A surface that mixes hydrophobic side chains, exposed backbone and lysines poses an awkward chemical problem: a binder must cover the nonpolar groups without leaving the polar ones stripped of water and unpaired. The site considered here, formed by helices, strands and loops of an HTH rpiR-type domain-containing protein, was of this kind, and the binder was a nanobody.

Target sequence: MSKYNKLWQYIKDNKAGDFELSFDELGQQAGVALDHSFLRYKKELPAYGFEVQKISLKNKVVKFHQL

Starting nanobody sequence: ELQLVESGGGLVQAGGSLTVSCAASGDVSGILAMGWSRQAPGKERELVAEIDRDGNTDYADTVKGRFTISRDNAKNTLYLQMNSLKPEDTAMYYCAAFQIRRGLTLEHWGQGTQVTVSG

The predicted pose of the binder on its target:
Amino acid sequence: MSKYNKLWQYIKDNKAGDFELSFDELGQQAGVALDHSFLRYKKELPAYGFEVQKISLKNKVVKFHQL
Amino acid sequence: ELQLVESGGGLVQAGGSLTVSCAASGDVSGILAMGWSRQAPGKERELVAEIDRDGNTDYADTVKGRFTISRDNAKNTLYLQMNSLKPEDTAMYYCAAFQIRRGLTLEHWGQGTQVTVSG
């Protein structure tokens, strides 16, 4: 089971369409401190019906898209 | 530790083109996005272009259509191609990186490379 499973389930259960989350929000919903492994584990998200669309340097958020 | 070193700046006439480069070395893991900021004397630093790990880009309105950001992942090098340069593009150009480490997000900047547009 992925260490980010709580985060992906939260997104599946609570989000629709396009949205963004800060890294603080991501950590809170994941229940773990985020690290660089997020870049690897985000590839699991399509199985939950979403994908990471972009990581914004300007706004310091992750943008998501519903598949 | 992540290190960013810019190069390629110089003097160019208005209407001309220039490419600046940024070499990333050291601990390059966890880079989420990279970008270019610029600062002219007496002005605030402005992010002009960014590119994330997957190649998605965004540009400031002041440079859209004229500047192109790109990244060579094999060389850990970030580029900014600047076309149709104007005197108001004169600034110190800084490479920036947004990195996640140990639950924290960190911003890194290089020392900058000067671009001067005359005419």

Residues are numbered sequentially along each chain, not by an antibody convention. All structures and effects on binding were computed from a model of the interface rather than measured. Each mutant was built on and compared with the reference, the best design up to that point, which was initially the starting nanobody.

Provided E50V was present, the binder's hold on the target was predicted to loosen. Glu50 in CDR2 had formed a salt bridge with target Lys54, rested against Ser56 and Leu57, and hydrogen-bonded to the backbone of Leu57 and Lys58. The mutant could not be placed reliably, but valine's lack of a carboxylate offered a likely explanation.

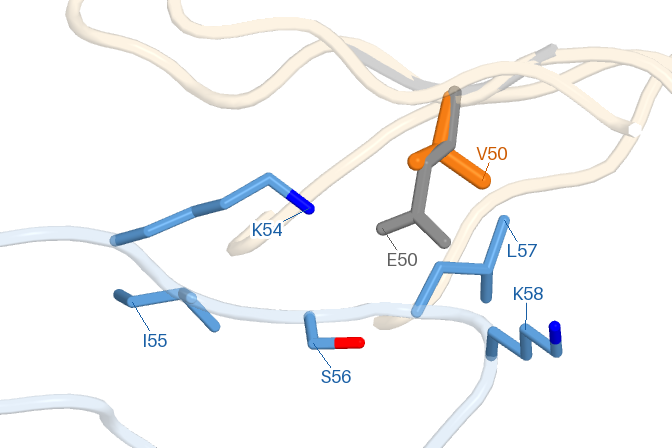
E50V is overlaid on the reference pose near target Lys54, Leu57 and Lys58, with the old side chain gray, the new one orange and target residues blue. These views use one predicted model apiece and draw its polar contacts as dashes; only those that persist from model to model count as bonds in the text.

For D52I, the predicted outcome was a loss of affinity. Asp52 in CDR2 had touched target Ile55 and hydrogen-bonded to its backbone. No dependable pose emerged, although the result suggested that added hydrophobic surface could not replace that bond.

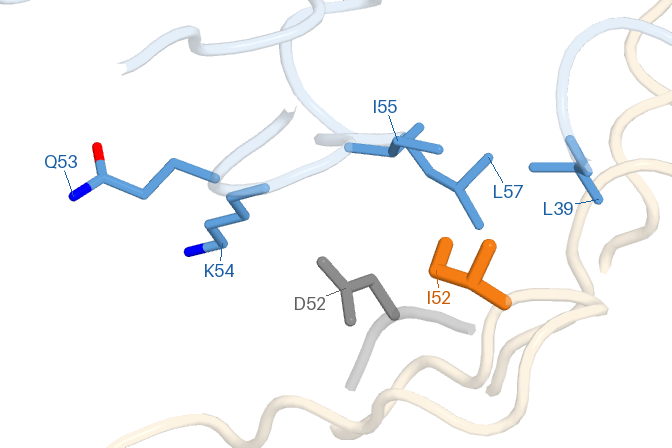
D52I is shown with target Leu39, Lys54 and Ile55.

With D52S in place, the modelled binder plausibly bound the target worse. Its geometry was again uncertain. Serine is polar, but its short, neutral side chain probably could not reproduce the bond from aspartate to the backbone of target Ile55.

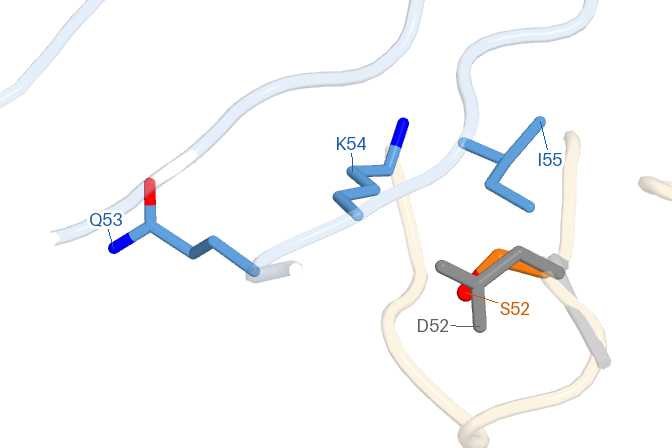
D52S is overlaid on the reference pose beside target Gln53, Lys54 and Ile55.

When T105W was present, the binder's hold was expected to weaken. Thr105 in CDR3 had lain against target Phe23. Tryptophan can pair well with an aromatic ring, but it may have been too large here; without a trustworthy pose, this remained an inference.

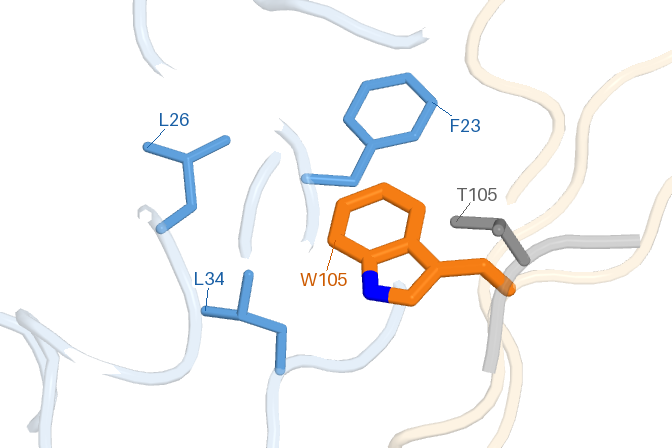
T105W is shown with target Phe23, Leu26 and Leu34.

For F98W, the predicted outcome was a large gain of affinity. Phe98 in CDR3 had contacted target Phe23, Leu57 and Lys60. Tryptophan kept these partners and also reached Ile55 and Ser56, while the binder's framework Leu47 gained contact with target Leu57. The larger ring system apparently filled this mostly nonpolar patch more completely. This mutant replaced the starting nanobody as the reference.

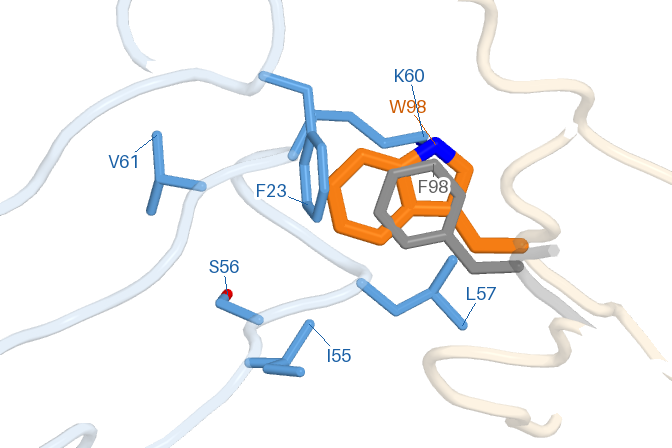
F98W is shown among target Phe23, Ile55, Ser56, Leu57 and Lys60.

With S29L in place, the modelled binder plausibly bound better. Ser29 in CDR1 had made no consistent contact, whereas leucine lay against His36 in a target helix. The longer side chain seemed to extend the interface by covering some of the histidine, and the mutation was carried forward with F98W.

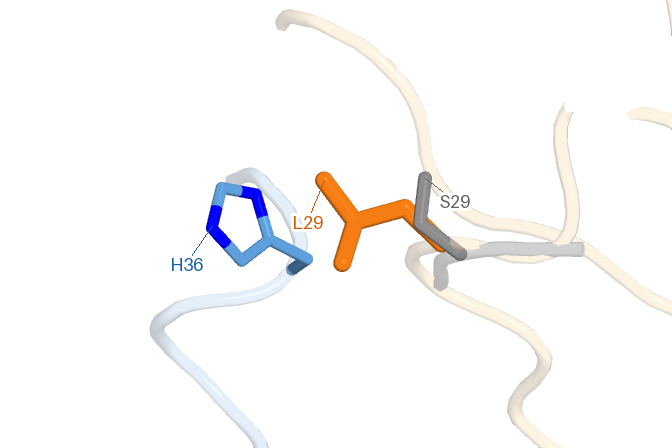
S29L is shown beside target His36.

Once L32F was introduced, the predicted hold loosened greatly. Leu32 in CDR1 had nestled among target Phe23, Leu39 and Ile55, and the mutant had no well-defined placement. Since both side chains are hydrophobic, size or shape was the more likely difficulty.

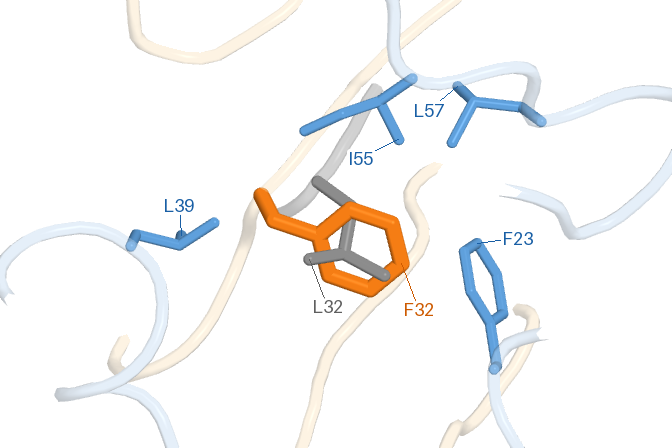
L32F is shown among target Phe23, Leu39, Ile55 and Leu57.

For A33M, the computed outcome was a large loss of affinity. In the reference, Ala33 in CDR1 only grazed target Ile55 and Leu57. Light contact need not imply spare room, and methionine may have crowded these residues, though no reliable pose was available to confirm it.

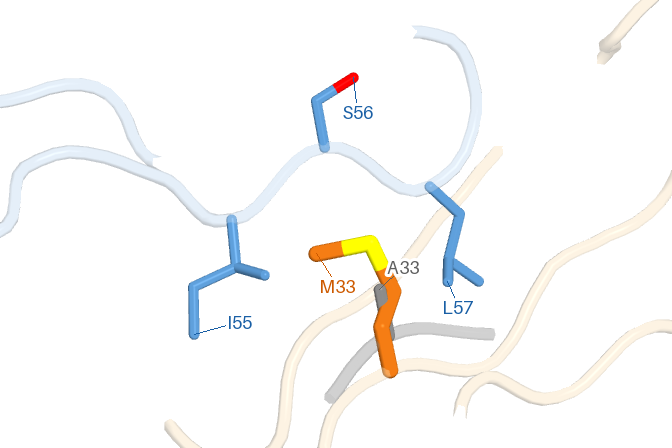
A33M is shown beside target Ile55, Ser56 and Leu57.

With I100V in place, the binder was predicted to bind far worse. Ile100 in CDR3 had fitted against target Phe23, Leu34 and Asp35. Valine is only one carbon smaller, so the fit may have depended on isoleucine's full reach. The uncertain mutant structure left the size of the penalty unexplained.

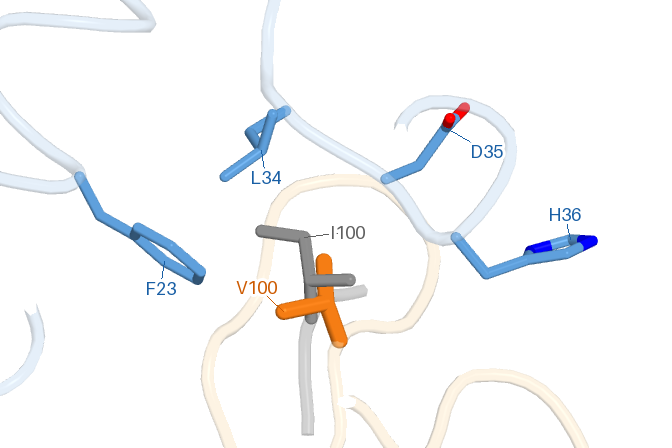
I100V is shown with target Phe23, Leu34, Asp35 and His36.

Provided W98E was present, the computed hold slackened sharply. The binder's Trp98 had covered target Phe23, Ile55, Leu57 and Lys60, and the glutamate mutant found no convincing pose. Any attraction to the lysine was probably outweighed by losing the ring and bringing a charge to nonpolar neighbours.

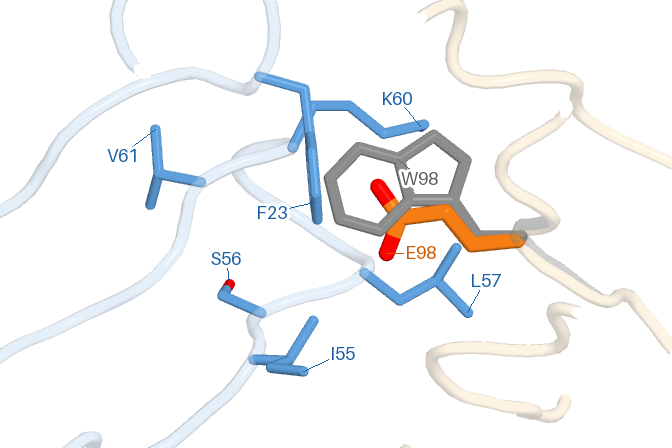
W98E is overlaid on the reference pose among target Phe23, Ile55, Leu57 and Lys60.

For D52Y, the predicted outcome was a large loss of affinity, and the binding geometry was unresolved. Branched, small polar and aromatic replacements had now all fared worse than the binder's Asp52. Their common deficiency was presumably the missing carboxylate for the backbone of target Ile55, perhaps compounded here by bulk.

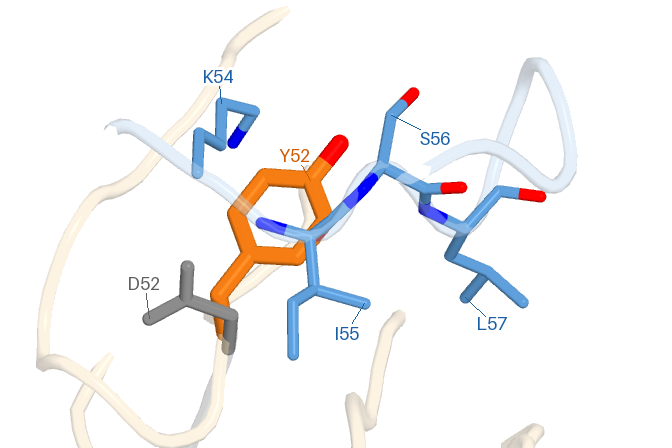
D52Y is overlaid on the reference pose near target Lys54, Ile55, Ser56 and Leu57.

With R53D in place, the modelled binder plausibly bound better. Arg53 in CDR2 had leaned on target Leu39. Aspartate preserved that contact and added a salt bridge to target Lys42, while the binder's Ala33 settled against target Leu57. Exchanging a positive charge for a negative one near a lysine probably accounted for the gain. R53D joined F98W and S29L in the reference.

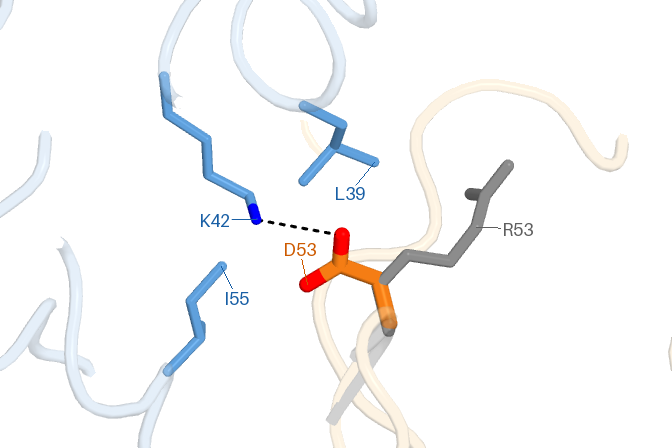
R53D is shown with target Leu39, Lys42 and Ile55.

When W98Q was present, the binder's hold was expected to loosen greatly. Glutamine still touched target Phe23, Leu57 and Lys60 but lost Ile55, and the binder's Ile100 lost its contact with target Phe23. This suggested that tryptophan both buried surface itself and supported the packing of nearby CDR3 residues.

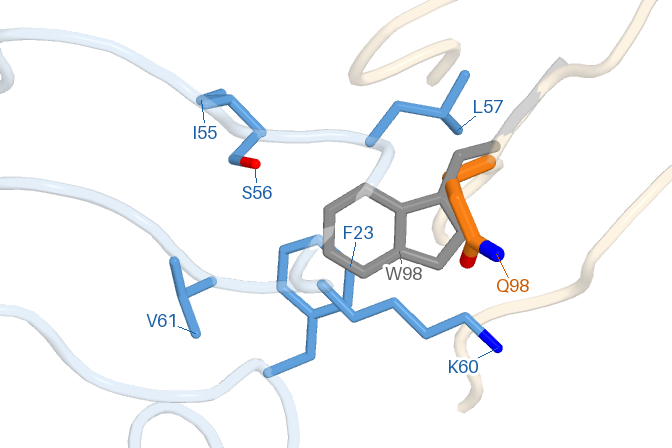
W98Q is shown among target Phe23, Ile55, Leu57 and Lys60.

For E107K, the computed outcome was a loss of affinity. Glu107 in CDR3 had formed a salt bridge with target Lys60, whereas the new lysine lay against target Leu57. That contact apparently did not compensate for breaking the ion pair and placing like charges near one another.

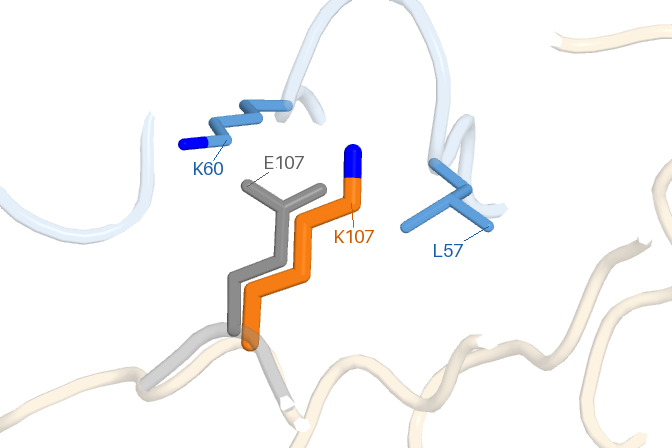
E107K is shown with target Leu57 and Lys60.

With N56I in place, the modelled binder plausibly bound about as well as before. Asn56 in CDR2 had hydrogen-bonded to the backbone of target Gln53, and isoleucine instead rested on target Lys54. The interactions seemed to be of similar worth, and the mutation was not retained.

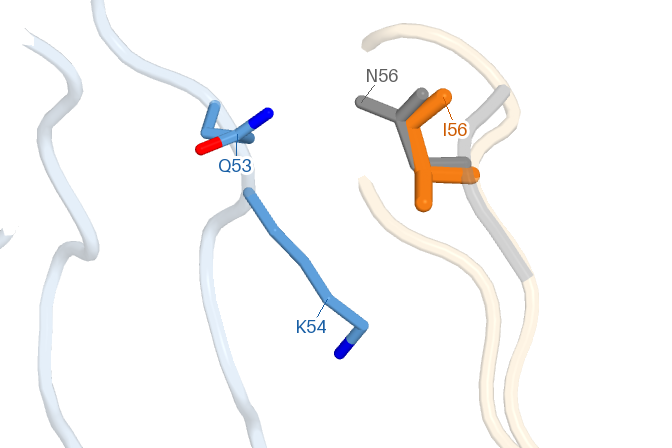
N56I is shown beside target Gln53 and Lys54.

Provided W98Y was present, the predicted hold loosened. Tyrosine kept contact with target Phe23, Leu57 and Lys60 and added a hydrogen bond to the Lys60 backbone, while the binder's Asn56 gained contact with target Lys54. Like phenylalanine and glutamine, however, it fell short of target Ile55. Broad nonpolar coverage appeared to matter more than the new bond.

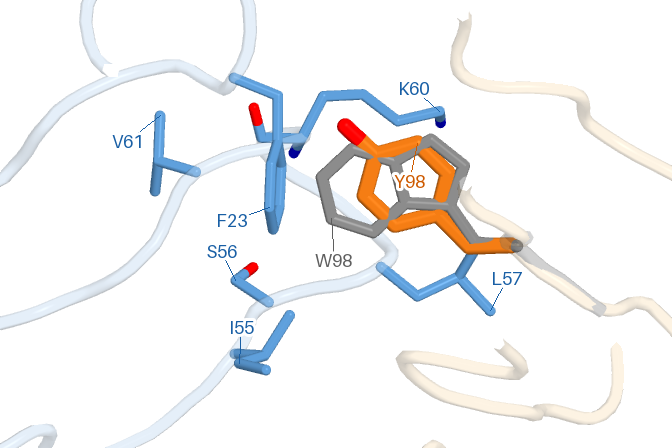
W98Y is shown among target Phe23, Ile55, Leu57 and Lys60.

For L32F, now made in the reference carrying R53D, the predicted outcome was again a large loss of affinity. This time the phenylalanine could be placed, and it touched target Phe23, Leu39 and Ile55 just as leucine had. The contacts therefore did not explain the loss, although a strained fit of the rigid ring was possible.

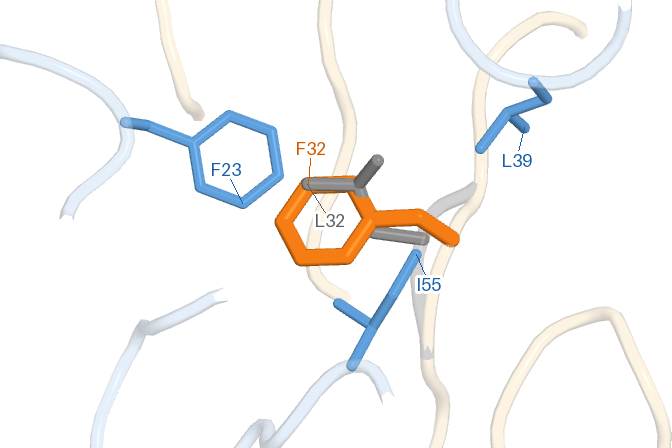
L32F is shown with target Phe23, Leu39 and Ile55.

With G30N in place, the binder was expected to bind far worse. Gly30 in CDR1 had only brushed target His36 and Leu39. Asparagine pressed against His36 and hydrogen-bonded to it, but the binder's Leu29 lost its own contact with that histidine. The new side chain may have displaced its neighbour or disturbed a loop conformation that required glycine.

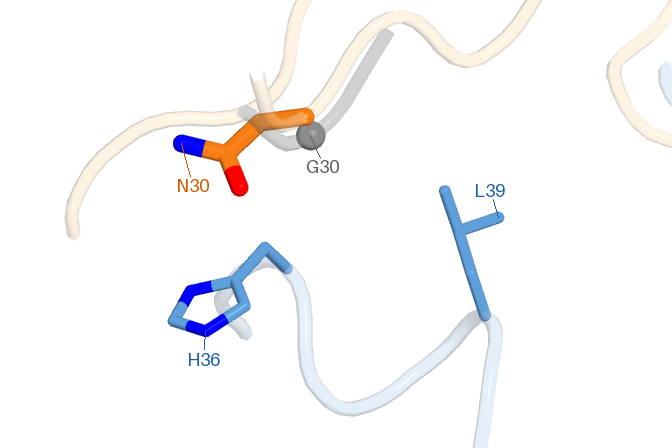
G30N is shown near target His36 and Leu39.

When T57Q was present, the computed hold stayed about the same. Thr57 in CDR2 had hydrogen-bonded through its backbone to target Lys54, which glutamine only skimmed. The side chain probably contributed little in either case, and the reference was kept.

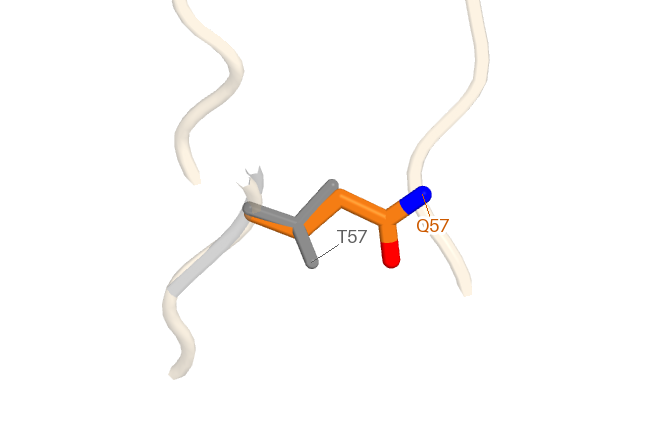
T57Q is shown with no target residue close enough to be drawn.

The best design overall combined S29L, R53D and F98W. It was predicted to bind far better than the starting nanobody, and its interface was modelled with confidence.

Final nanobody sequence: ELQLVESGGGLVQAGGSLTVSCAASGDVLGILAMGWSRQAPGKERELVAEIDDDGNTDYADTVKGRFTISRDNAKNTLYLQMNSLKPEDTAMYYCAAWQIRRGLTLEHWGQGTQVTVSG

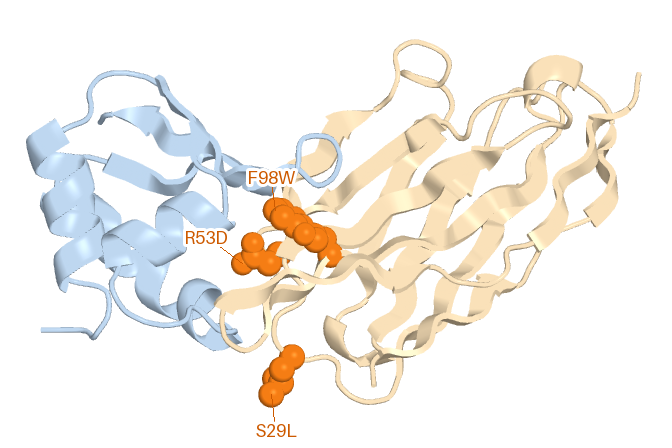
The final complex is shown with the target pale blue, the binder pale orange and the side chains introduced by S29L, R53D and F98W as orange spheres.

Taken together, the predictions favored closely fitted hydrophobic side chains over target Phe23, Leu39, Ile55 and Leu57. On the binder, this meant the broad ring of Trp98 and the aliphatic shapes of Leu32 and Ile100, with Leu29 extending the interface to target His36. Small residues were preferred at binder positions 30, 33 and 105.

Around this core, the predictions favored acidic binder residues. Glu50 and Asp52 engaged the target backbone, Asp53 paired with target Lys42, and Glu107 with target Lys60. In the final model, the binder's Asp54 also paired with target Lys42 and Lys43, and its Asp58, rather than Glu50, with target Lys54, although positions 54 and 58 of the binder were never mutated. Binder positions 56 and 57 tolerated the replacements tried. The changes to avoid, by these predictions, were removing the backbone-binding carboxylates, setting positive charges beside the target's lysines, shrinking binder residues 98 or 100, and enlarging residues 30, 32, 33 or 105.